# Tuning an antibody against a DUF4878 protein

The target is a DUF4878 domain-containing protein from Gemmatimonadota.

Target sequence: MRISVTVALLLAACGGGSNLGTAAPVASSAQALREFMKAAADSSISRMAELWGTSHGPAGATRNPADFEKRLILIQTYLRADSTKVVSDIGVPGEEDQRRLQVAIYRMGCMKQVPALMLRLKNGGWIVNNIELASAGNPARPCEES

Starting antibody Fv, numbered sequentially along each chain: VH: QVQLQESGPGLVAPSQSLSITCTVSGFLLTIHTINWVRQPPGKGLEWLGMIRLFDNTAYNSALKSRLSISKDNSKSQVFLKMNSLHTDDTARYYCARQLQFALDYWGQGTTLTVSS VL: DIVLTQSPASLSASVGETVTITCRASGNIHNELAWYQQKQGKSPQLLVYYASNLADGVPSRFSGSGSGTQYSLKINSLQPEDFGSYYCQHYFSIPYTFGGGTKLEIK

Predicted complex (target, then binder):
């Protein structure tokens, strides 16, 4: 009975032209957002690209749009923070594969709340589908009210 | 400083297509989501859709089959296309910038009349 | 779709009066509601976001309140420049929708 378990997750995962087995799906929307925010703080654009995307898949896998790395660098610049905390996580009525989250980012003792939309992929993994980046304010002046 | 300006054809025949351009200045399309809203003469506001940071879109479900929103970040332009126009599509069309999901800056709007 | 029902559809009031406009949602929108003012022939302008936060530059005589399905915009000490139409809008779920509007006329 449990034989398939190792097959599904470990085979390989994912051998068939996709590396899905080595980047395990993140089963919680809040955890996926936490990992995305950590990747931004660590300046890991490649990890951000595994955790950001659309229903077609993570940006690192689809490579769409063609300038996705440049766009992720901009997101990283606005979102890197001394600490972060997911402060709300609400389902979207009629959309079981979407959740609306708020993450508080802390920089130099000041806080900004940033809305995020999370999406569950067909493999069960959650990714960031959108962040309202302007809500992070000006990263050069993190304590300024915008 | 923040400005949005819509431009469109003014008058279009039924069954034709609409293309409206929103040109923005004072902010970057790589940071802000842009929404489209319309207002028929003497009536209220109707949300049409939006385009987000990675060009992903969302549309009003009642109009989704006829709408397309795209953008060119380098030109600071957002485009609204609507196919198969009806006289009921006569309205003033606005683009608006999103902040905290609310629409904090609006263009002055452009009027579309659908008439034979 | 979440439907927003505004009331009243129109009202008249004198300078100096206090007026309240209400917005009822067909489902819980978790304070994800904005209020806009639209003067005749002009674009809408944001007054309130997140149910109760005043947008920059909006006079303190405006205030928003409410939760769940019931929201209000209050204008204290009405001024001549406050005439026009007022719209609520939710942004909790797709599609975003507006209320039908309230036309405020100053006597």
């Amino acid at each position: 009975m449990r034989i398939s378990v190792t097959v599904a997750l470990l085979l390989a995962a994912c051998g068939g032209g996709s590396n899905l087995g080595t980047a395990a799906p993140v089963a919680s929307s809040a955890q996926a957002l936490r990992e995305f925010m950590k990747a931004a703080a660590d300046s890991s654009i490649s990890r951000m690209a595994e955790l950001w995307g659309t229903s077609h898949g993570p940006a690192g896998a689809t490579r769409n749009p063609a300038d996705f790395e440049k766009r992720l660098i901009l997101i990283q610049t606005y979102l890197r923070a001394d600490s972060t905390k997911v402060v709300s996580d609400i389902g979207v009525p009629g959309e079981e594969d979407q959740r609306r989250l708020q993450v508080a980012i802390y920089r130099m003792g000041c806080m900004k709340q940033v809305p995020a939309l999370m999406l569950r992929l067909k493999n069960g993994g959650w990714i960031v589908n959108n962040i309202e980046l302007a809500s992070a304010g000006n990263p050069a002046r993190p304590c300024e009210e915008s | 400083q923040v400005q949005l300006q819509e431009s469109g054809p003014g008058l279009v025949a039924p069954s034709q297509s609409l293309s409206i351009t929103c040109t923005v200045s004072g902010f970057l399309l790589t940071i802000h989501t842009i929404n489209w809203v319309r207002q028929p003469p003497g009536k209220g506001l109707e949300w049409l859709g939006m385009i987000r940071l990675f060009d992903n879109t969302a549309y009003n479900s009642a109009l989704k089959s006829r709408l397309s929103i795209s953008k060119d970040n380098s030109k600071s332009q957002v485009f609204l296309k609507m196919n198969s126009l009806h006289t009921d599509d006569t309205a003033r069309y606005y683009c608006a910038r999103q902040l905290q999901f609310a629409l904090d800056y609006w263009g002055q709007g452009t009027t579309l009349t659908v008439s034979s | 779709d979440i439907v927003l029902t505004q009331s009243p559809a129109s009202l008249s009031a004198s300078v100096g009066e206090t007026v309240t406009i209400t917005c009822r949602a067909s489902g819980n929108i978790h304070n994800e509601l904005a209020w806009y003012q639209q003067k005749q022939g002009k674009s809408p302008q944001l007054l309130v976001y997140y149910a109760s936060n005043l947008a920059d530059g909006v006079p303190s005589r405006f205030s928003g309140s409410g939760s769940g399905t019931q929201y209000s915009l209050k204008i204290n000490s009405l001024q001549p420049e406050d005439f026009g139409s007022y719209y609520c809008q939710h942004y909790f779920s797709i599609p975003y929708t507006f209320g039908g509007g309230t036309k405020l006329e100053i006597k």

All structures and binding outcomes here are computed, not measured.

## The heavy-chain loops

The first candidate combines H:Thr30→Ile and H:Phe101→Asp (H: and L: mark the antibody's heavy and light chains; target residues have no prefix). Should both be adopted, the target is predicted to be held more tightly. H:Ile30 keeps threonine's contact with Leu74 and adds Arg71. H:Asp101 replaces packing against Arg100 with a salt bridge, though it sits near the like-charged Glu132. Either could help, and the pair becomes the parent, the best design so far and the base for further substitutions.

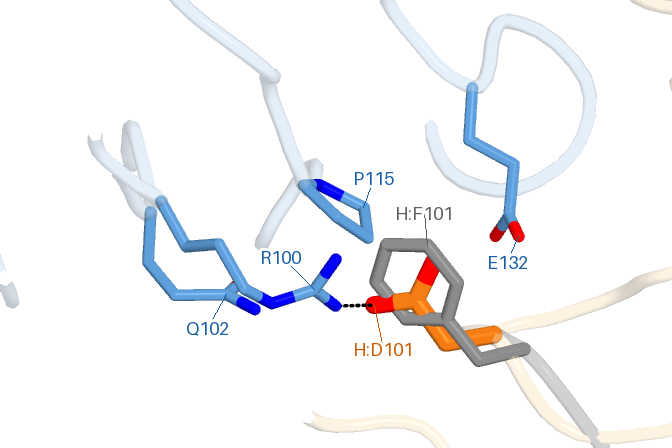
H:Phe101→Asp beside Arg100, Pro115 and Glu132, with the old side chain gray, the new one orange and target residues blue. Here and below, any dashes link polar atoms that lie close in one sampled model; the text goes by what most predictions agree on, which may be fewer bonds.

Predicted binding verdict for H:Arg52→Thr, H:Leu99→Ile and L:Tyr50→His together: much worse. The new heavy-chain residues still touch Asn130 and Ala134, respectively, but L:His50 loses tyrosine's hydrogen bond to Gln102. Nearby H:Phe54 also slips off Phe68 and Leu72.

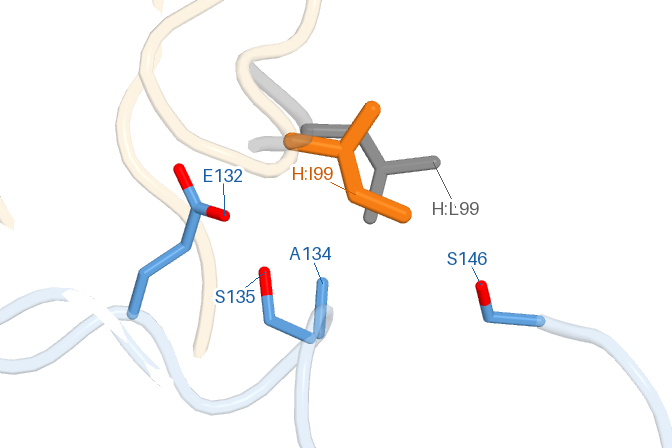
H:Leu99→Ile near Glu132, Ala134 and Ser135.

A candidate with H:Arg52→Thr, L:His30→Leu and L:Ser93→Val seems, in the model, to bind far less strongly than the parent. L:Leu30 gives up histidine's contact with Ile90, L:Val93 only grazes the target, and hydrogen bonds to the Asn129 and Gln113 backbones disappear. Shortening H:Arg52 is a suspect in both setbacks, but is never tested alone.

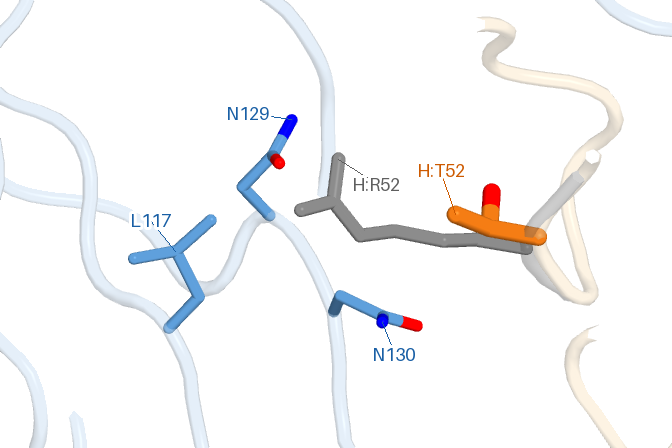
H:Arg52→Thr near Leu117, Asn129 and Asn130.

If you make H:Phe54→Leu and H:Gln98→Arg, predicted binding drops sharply. Phenylalanine nestles among Trp52, Pro65, Phe68, Arg71, Leu72 and Ile75, a largely hydrophobic pocket. Leucine keeps only Trp52 of these, shifting toward Gly53 and Thr54. H:Arg98 forms a salt bridge with Glu132 but approaches the positive Arg100. Lost packing and repulsion may both contribute.

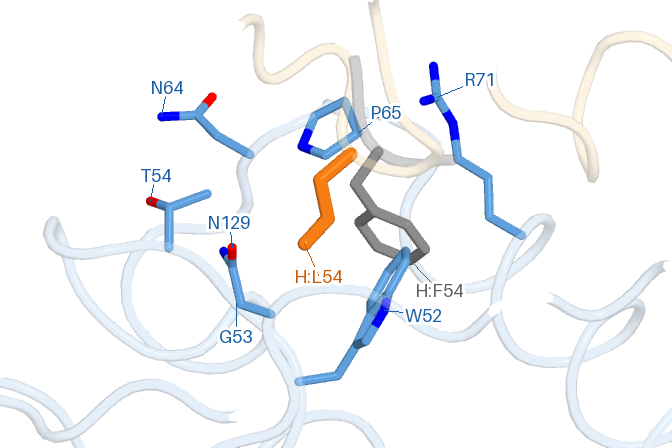
H:Phe54→Leu near Trp52, Gly53, Thr54 and Pro65.

Per the model, H:Gln98→Ile probably leaves recognition intact. Packing against Glu132 replaces a hydrogen bond to it, suggesting that bond is dispensable. The parent stays.

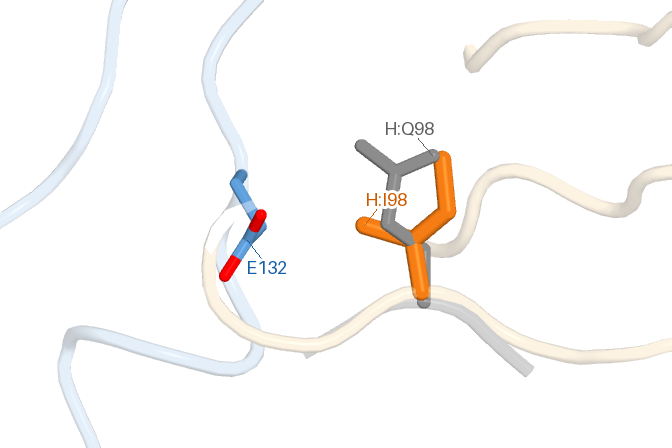
H:Gln98→Ile beside Glu132.

## Around the Arg71 helix

Should H:Ile31→Phe and H:Asp55→Glu be adopted, the expected hold on the target is far weaker. H:Glu55 preserves the salt bridge with Arg71, while H:Phe31 trades Tyr78 for Leu74. Neighboring H:Ile30 and H:Leu53 lose packing, so the larger side chains may crowd this surface.

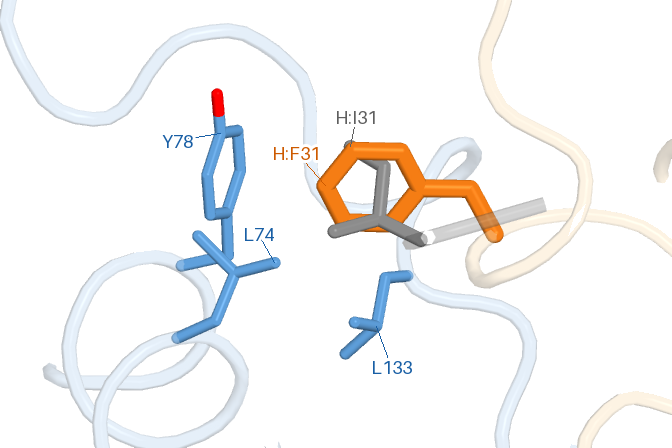
H:Ile31→Phe near Leu74, Tyr78 and Leu133.

For H:Ile30→Val with L:Asp56→Glu, the computed verdict is steady binding. The shorter valine keeps Arg71 but lets go of Leu74, apparently at little cost. Either light-chain acid merely brushes Ser146. Neither substitution is kept.

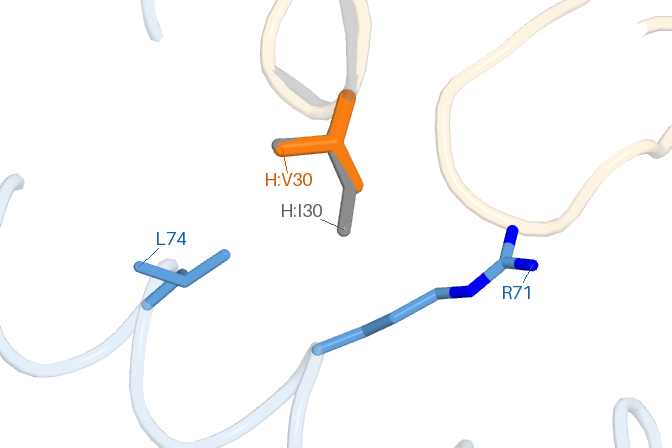
H:Ile30→Val beside Arg71 and Leu74.

The H:Asn56→Ser candidate appears to bind less strongly than the parent in the prediction. Asparagine hydrogen-bonds to the backbone of Asn129, whereas serine, probably too short, finds no lasting partner. H:Leu53 also loses its backbone hydrogen bond to Arg71.

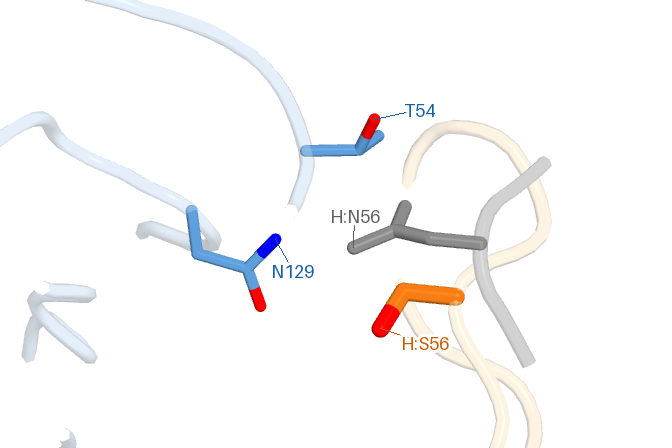
H:Asn56→Ser near Thr54 and Asn129.

Make H:Phe54→Tyr and L:Asp56→Gln, and modelled binding falls steeply. Tyrosine hydrogen-bonds to the backbone of Asn64 but abandons Phe68, Arg71, Leu72 and Ile75. Its hydroxyl plausibly suits the pocket poorly. L:Gln56 remains peripheral, making it the less likely cause.

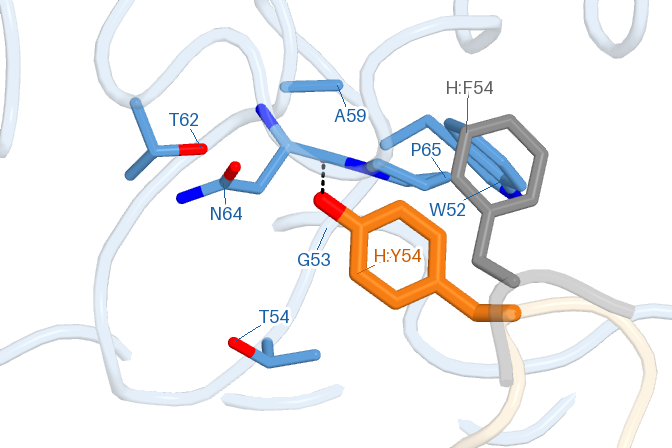
H:Phe54→Tyr near Trp52, Thr54, Asn64 and Pro65.

## The Asn130 strand

Per the model, H:Leu53→Asn with H:Asp101→Ile probably leaves recognition unchanged. H:Asn53 exchanges packing on Trp52, Ile75 and Leu133 for hydrogen bonds to Asn130 and the Ile131 backbone. H:Ile101 keeps Pro115, shedding both the Arg100 salt bridge and the unfavorable charge near Glu132. Gains and losses may cancel, and the parent stands.

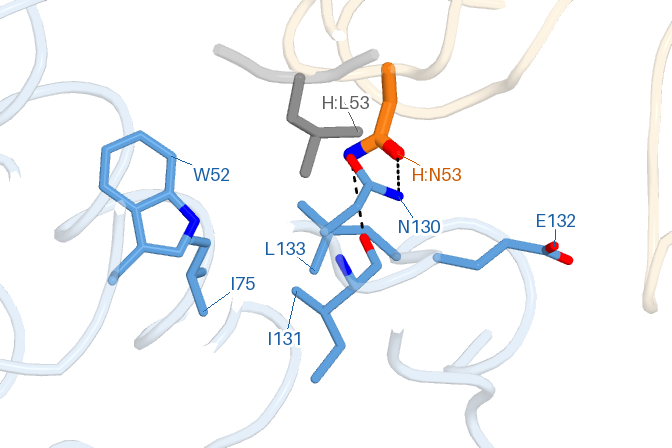
H:Leu53→Asn near Trp52, Ile75, Asn130 and Ile131.

Should H:Arg52→Lys be adopted, the target is expected to be held more tightly. Lysine still packs against Asn130 and adds a hydrogen bond to Asn129. H:Thr33 and the H:Leu53 backbone also gain hydrogen bonds to Asn130, suggesting that the slimmer side chain lets the loops settle against this strand. This is the new parent.

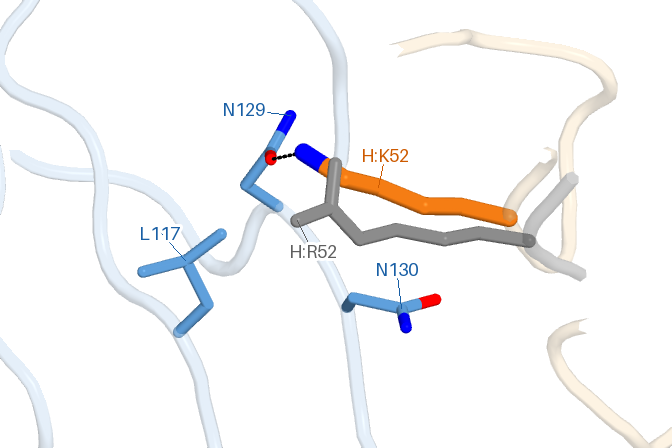
H:Arg52→Lys near Leu117, Asn129 and Asn130.

## The light chain and the Ile90 patch

The predicted verdict on L:His30→Tyr is no real change. Either ring lies against Ile90, apparently doing the same job, and the parent stays.

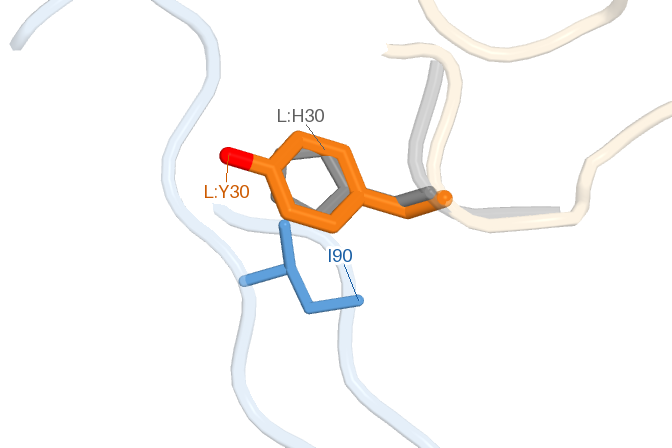
L:His30→Tyr beside Ile90.

Combining H:Gln98→Ile, L:His30→Tyr and L:Phe92→Ile gives a candidate that seems, computationally, to bind more strongly than the parent. H:Ile98 packs against Glu132, which glutamine by now hardly reaches, and L:Tyr30 stays on Ile90. L:Ile92 retains Pro93 but loses Ile90, Val92 and Arg100, so the contacts don't explain the gain. The first two substitutions were neutral separately, but L:Ile92 is never isolated, and the combination may matter. All three carry forward.

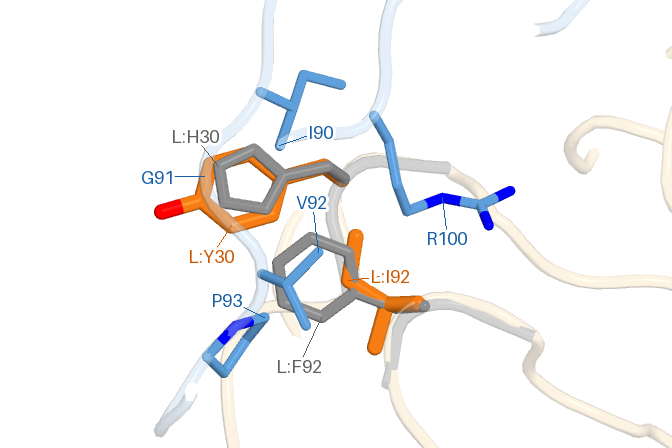
L:Phe92→Ile and L:His30→Tyr near Ile90, Val92, Pro93 and Arg100.

## Across the binding surface

If you make H:Phe54→Tyr and L:Tyr96→Lys, predicted binding goes down. Tyrosine again leaves Phe68, Arg71, Leu72 and Ile75, while L:Lys96 loses a faint contact with Arg100. The repeated displacement suggests that the pocket prefers a ring without a hydroxyl.

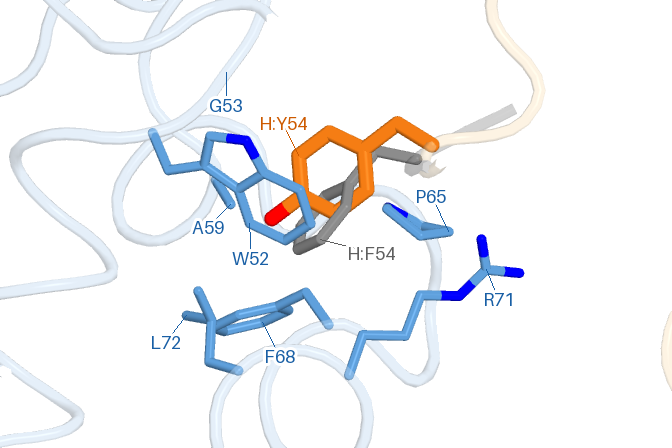
H:Phe54→Tyr near Trp52, Pro65, Phe68, Arg71 and Leu72.

According to the model, H:Leu99→Phe probably makes little difference to recognition. The ring keeps Ala134 and reaches Ser135, so there seems to be room for bulk but no reward. Leucine stays.

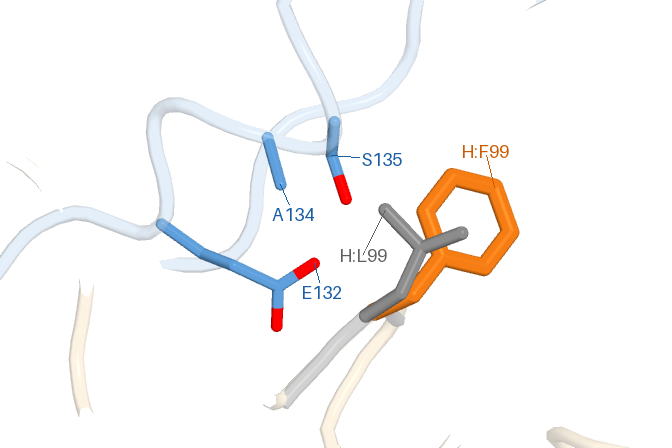
H:Leu99→Phe near Glu132, Ala134 and Ser135.

Should H:Asp55→Gln and L:Tyr30→Arg be adopted, the target is predicted to be held far more weakly. Neutral glutamine loses the Arg71 salt bridge, and arginine leaves the hydrophobic Ile90. The antibody shifts on the target, breaking the bonds from H:Thr33 to Asn130 and H:Lys52 to Asn129. Either substitution could be responsible.

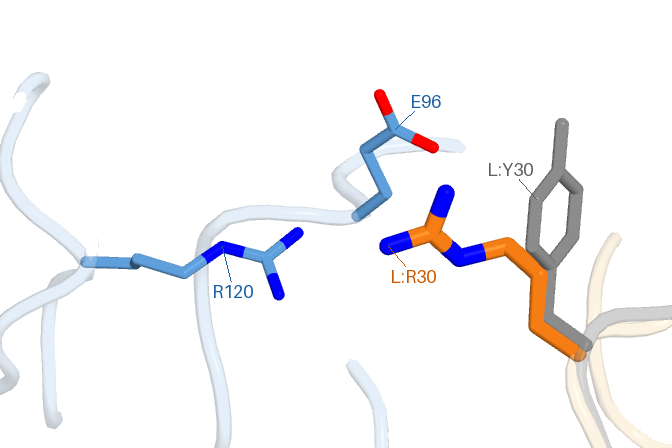
L:Tyr30→Arg with Glu96 and Arg120, the parent overlaid on the new pose.

For H:Ile31→Gly with L:Tyr50→Arg, the modelled verdict is steady binding. Glycine gives up packing on Tyr78 and Leu133, and L:Arg50 rests against Gln102 instead of hydrogen-bonding to it. New contacts, including a hydrogen bond from L:Tyr96 to Arg100, may compensate. The parent is retained.

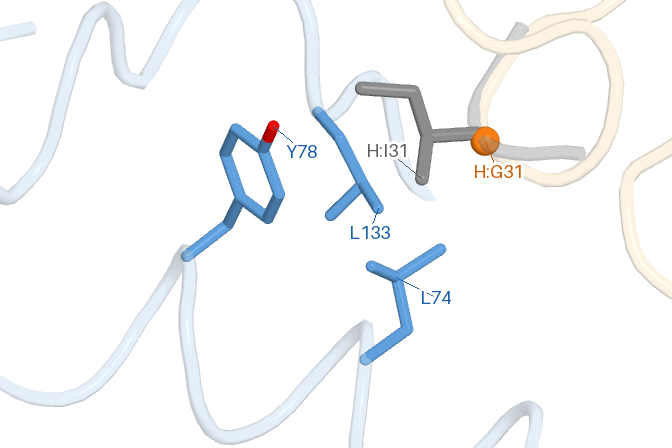
H:Ile31→Gly near Leu74, Tyr78 and Leu133.

## What the target wants

The best design carries H:Thr30→Ile, H:Arg52→Lys, H:Gln98→Ile, H:Phe101→Asp, L:His30→Tyr and L:Phe92→Ile. It has a confidently modelled interface and is predicted to bind far better than the starting antibody.

Its sequence: VH: QVQLQESGPGLVAPSQSLSITCTVSGFLLIIHTINWVRQPPGKGLEWLGMIKLFDNTAYNSALKSRLSISKDNSKSQVFLKMNSLHTDDTARYYCARILQDALDYWGQGTTLTVSS VL: DIVLTQSPASLSASVGETVTITCRASGNIYNELAWYQQKQGKSPQLLVYYASNLADGVPSRFSGSGSGTQYSLKINSLQPEDFGSYYCQHYISIPYTFGGGTKLEIK

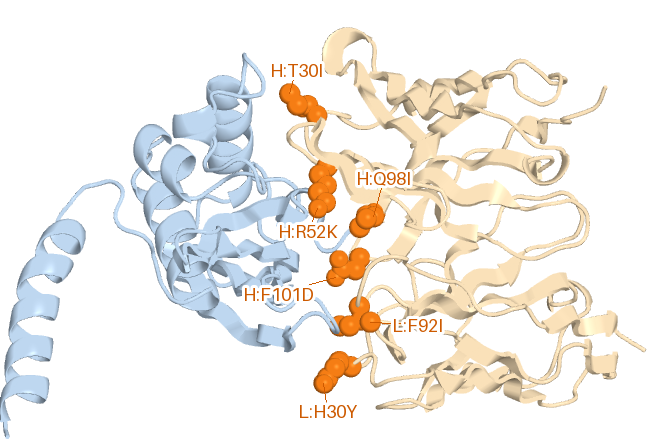
The whole complex, with the target pale blue, the antibody pale orange and side chains changed from the start as orange spheres.

The predictions favor an interface centered on the second heavy-chain loop: lysine at H:52 against Asn129 and Asn130, phenylalanine at H:54 in the hydrophobic pocket, aspartate at H:55 facing Arg71, and asparagine over serine at H:56. On the light chain, they favor a ring at L:30 against Ile90.

The best design also grips the Glu132 region through hydrogen bonds from H:Gln100, and flanks Arg100 with H:Asp101 and L:Glu32. The former acid appears replaceable, while H:Gln100 and L:Glu32 go untested. Modest hydrophobic side chains suit H:30, H:98 and L:92, and H:99 accepts leucine or phenylalanine.

The predictions argue against threonine at H:52, leucine or tyrosine at H:54, arginine at H:98, enlarging H:31 and H:55 together, and removing the H:55 charge or L:30 ring. These warnings all come from combined substitutions, so individual blame remains an inference.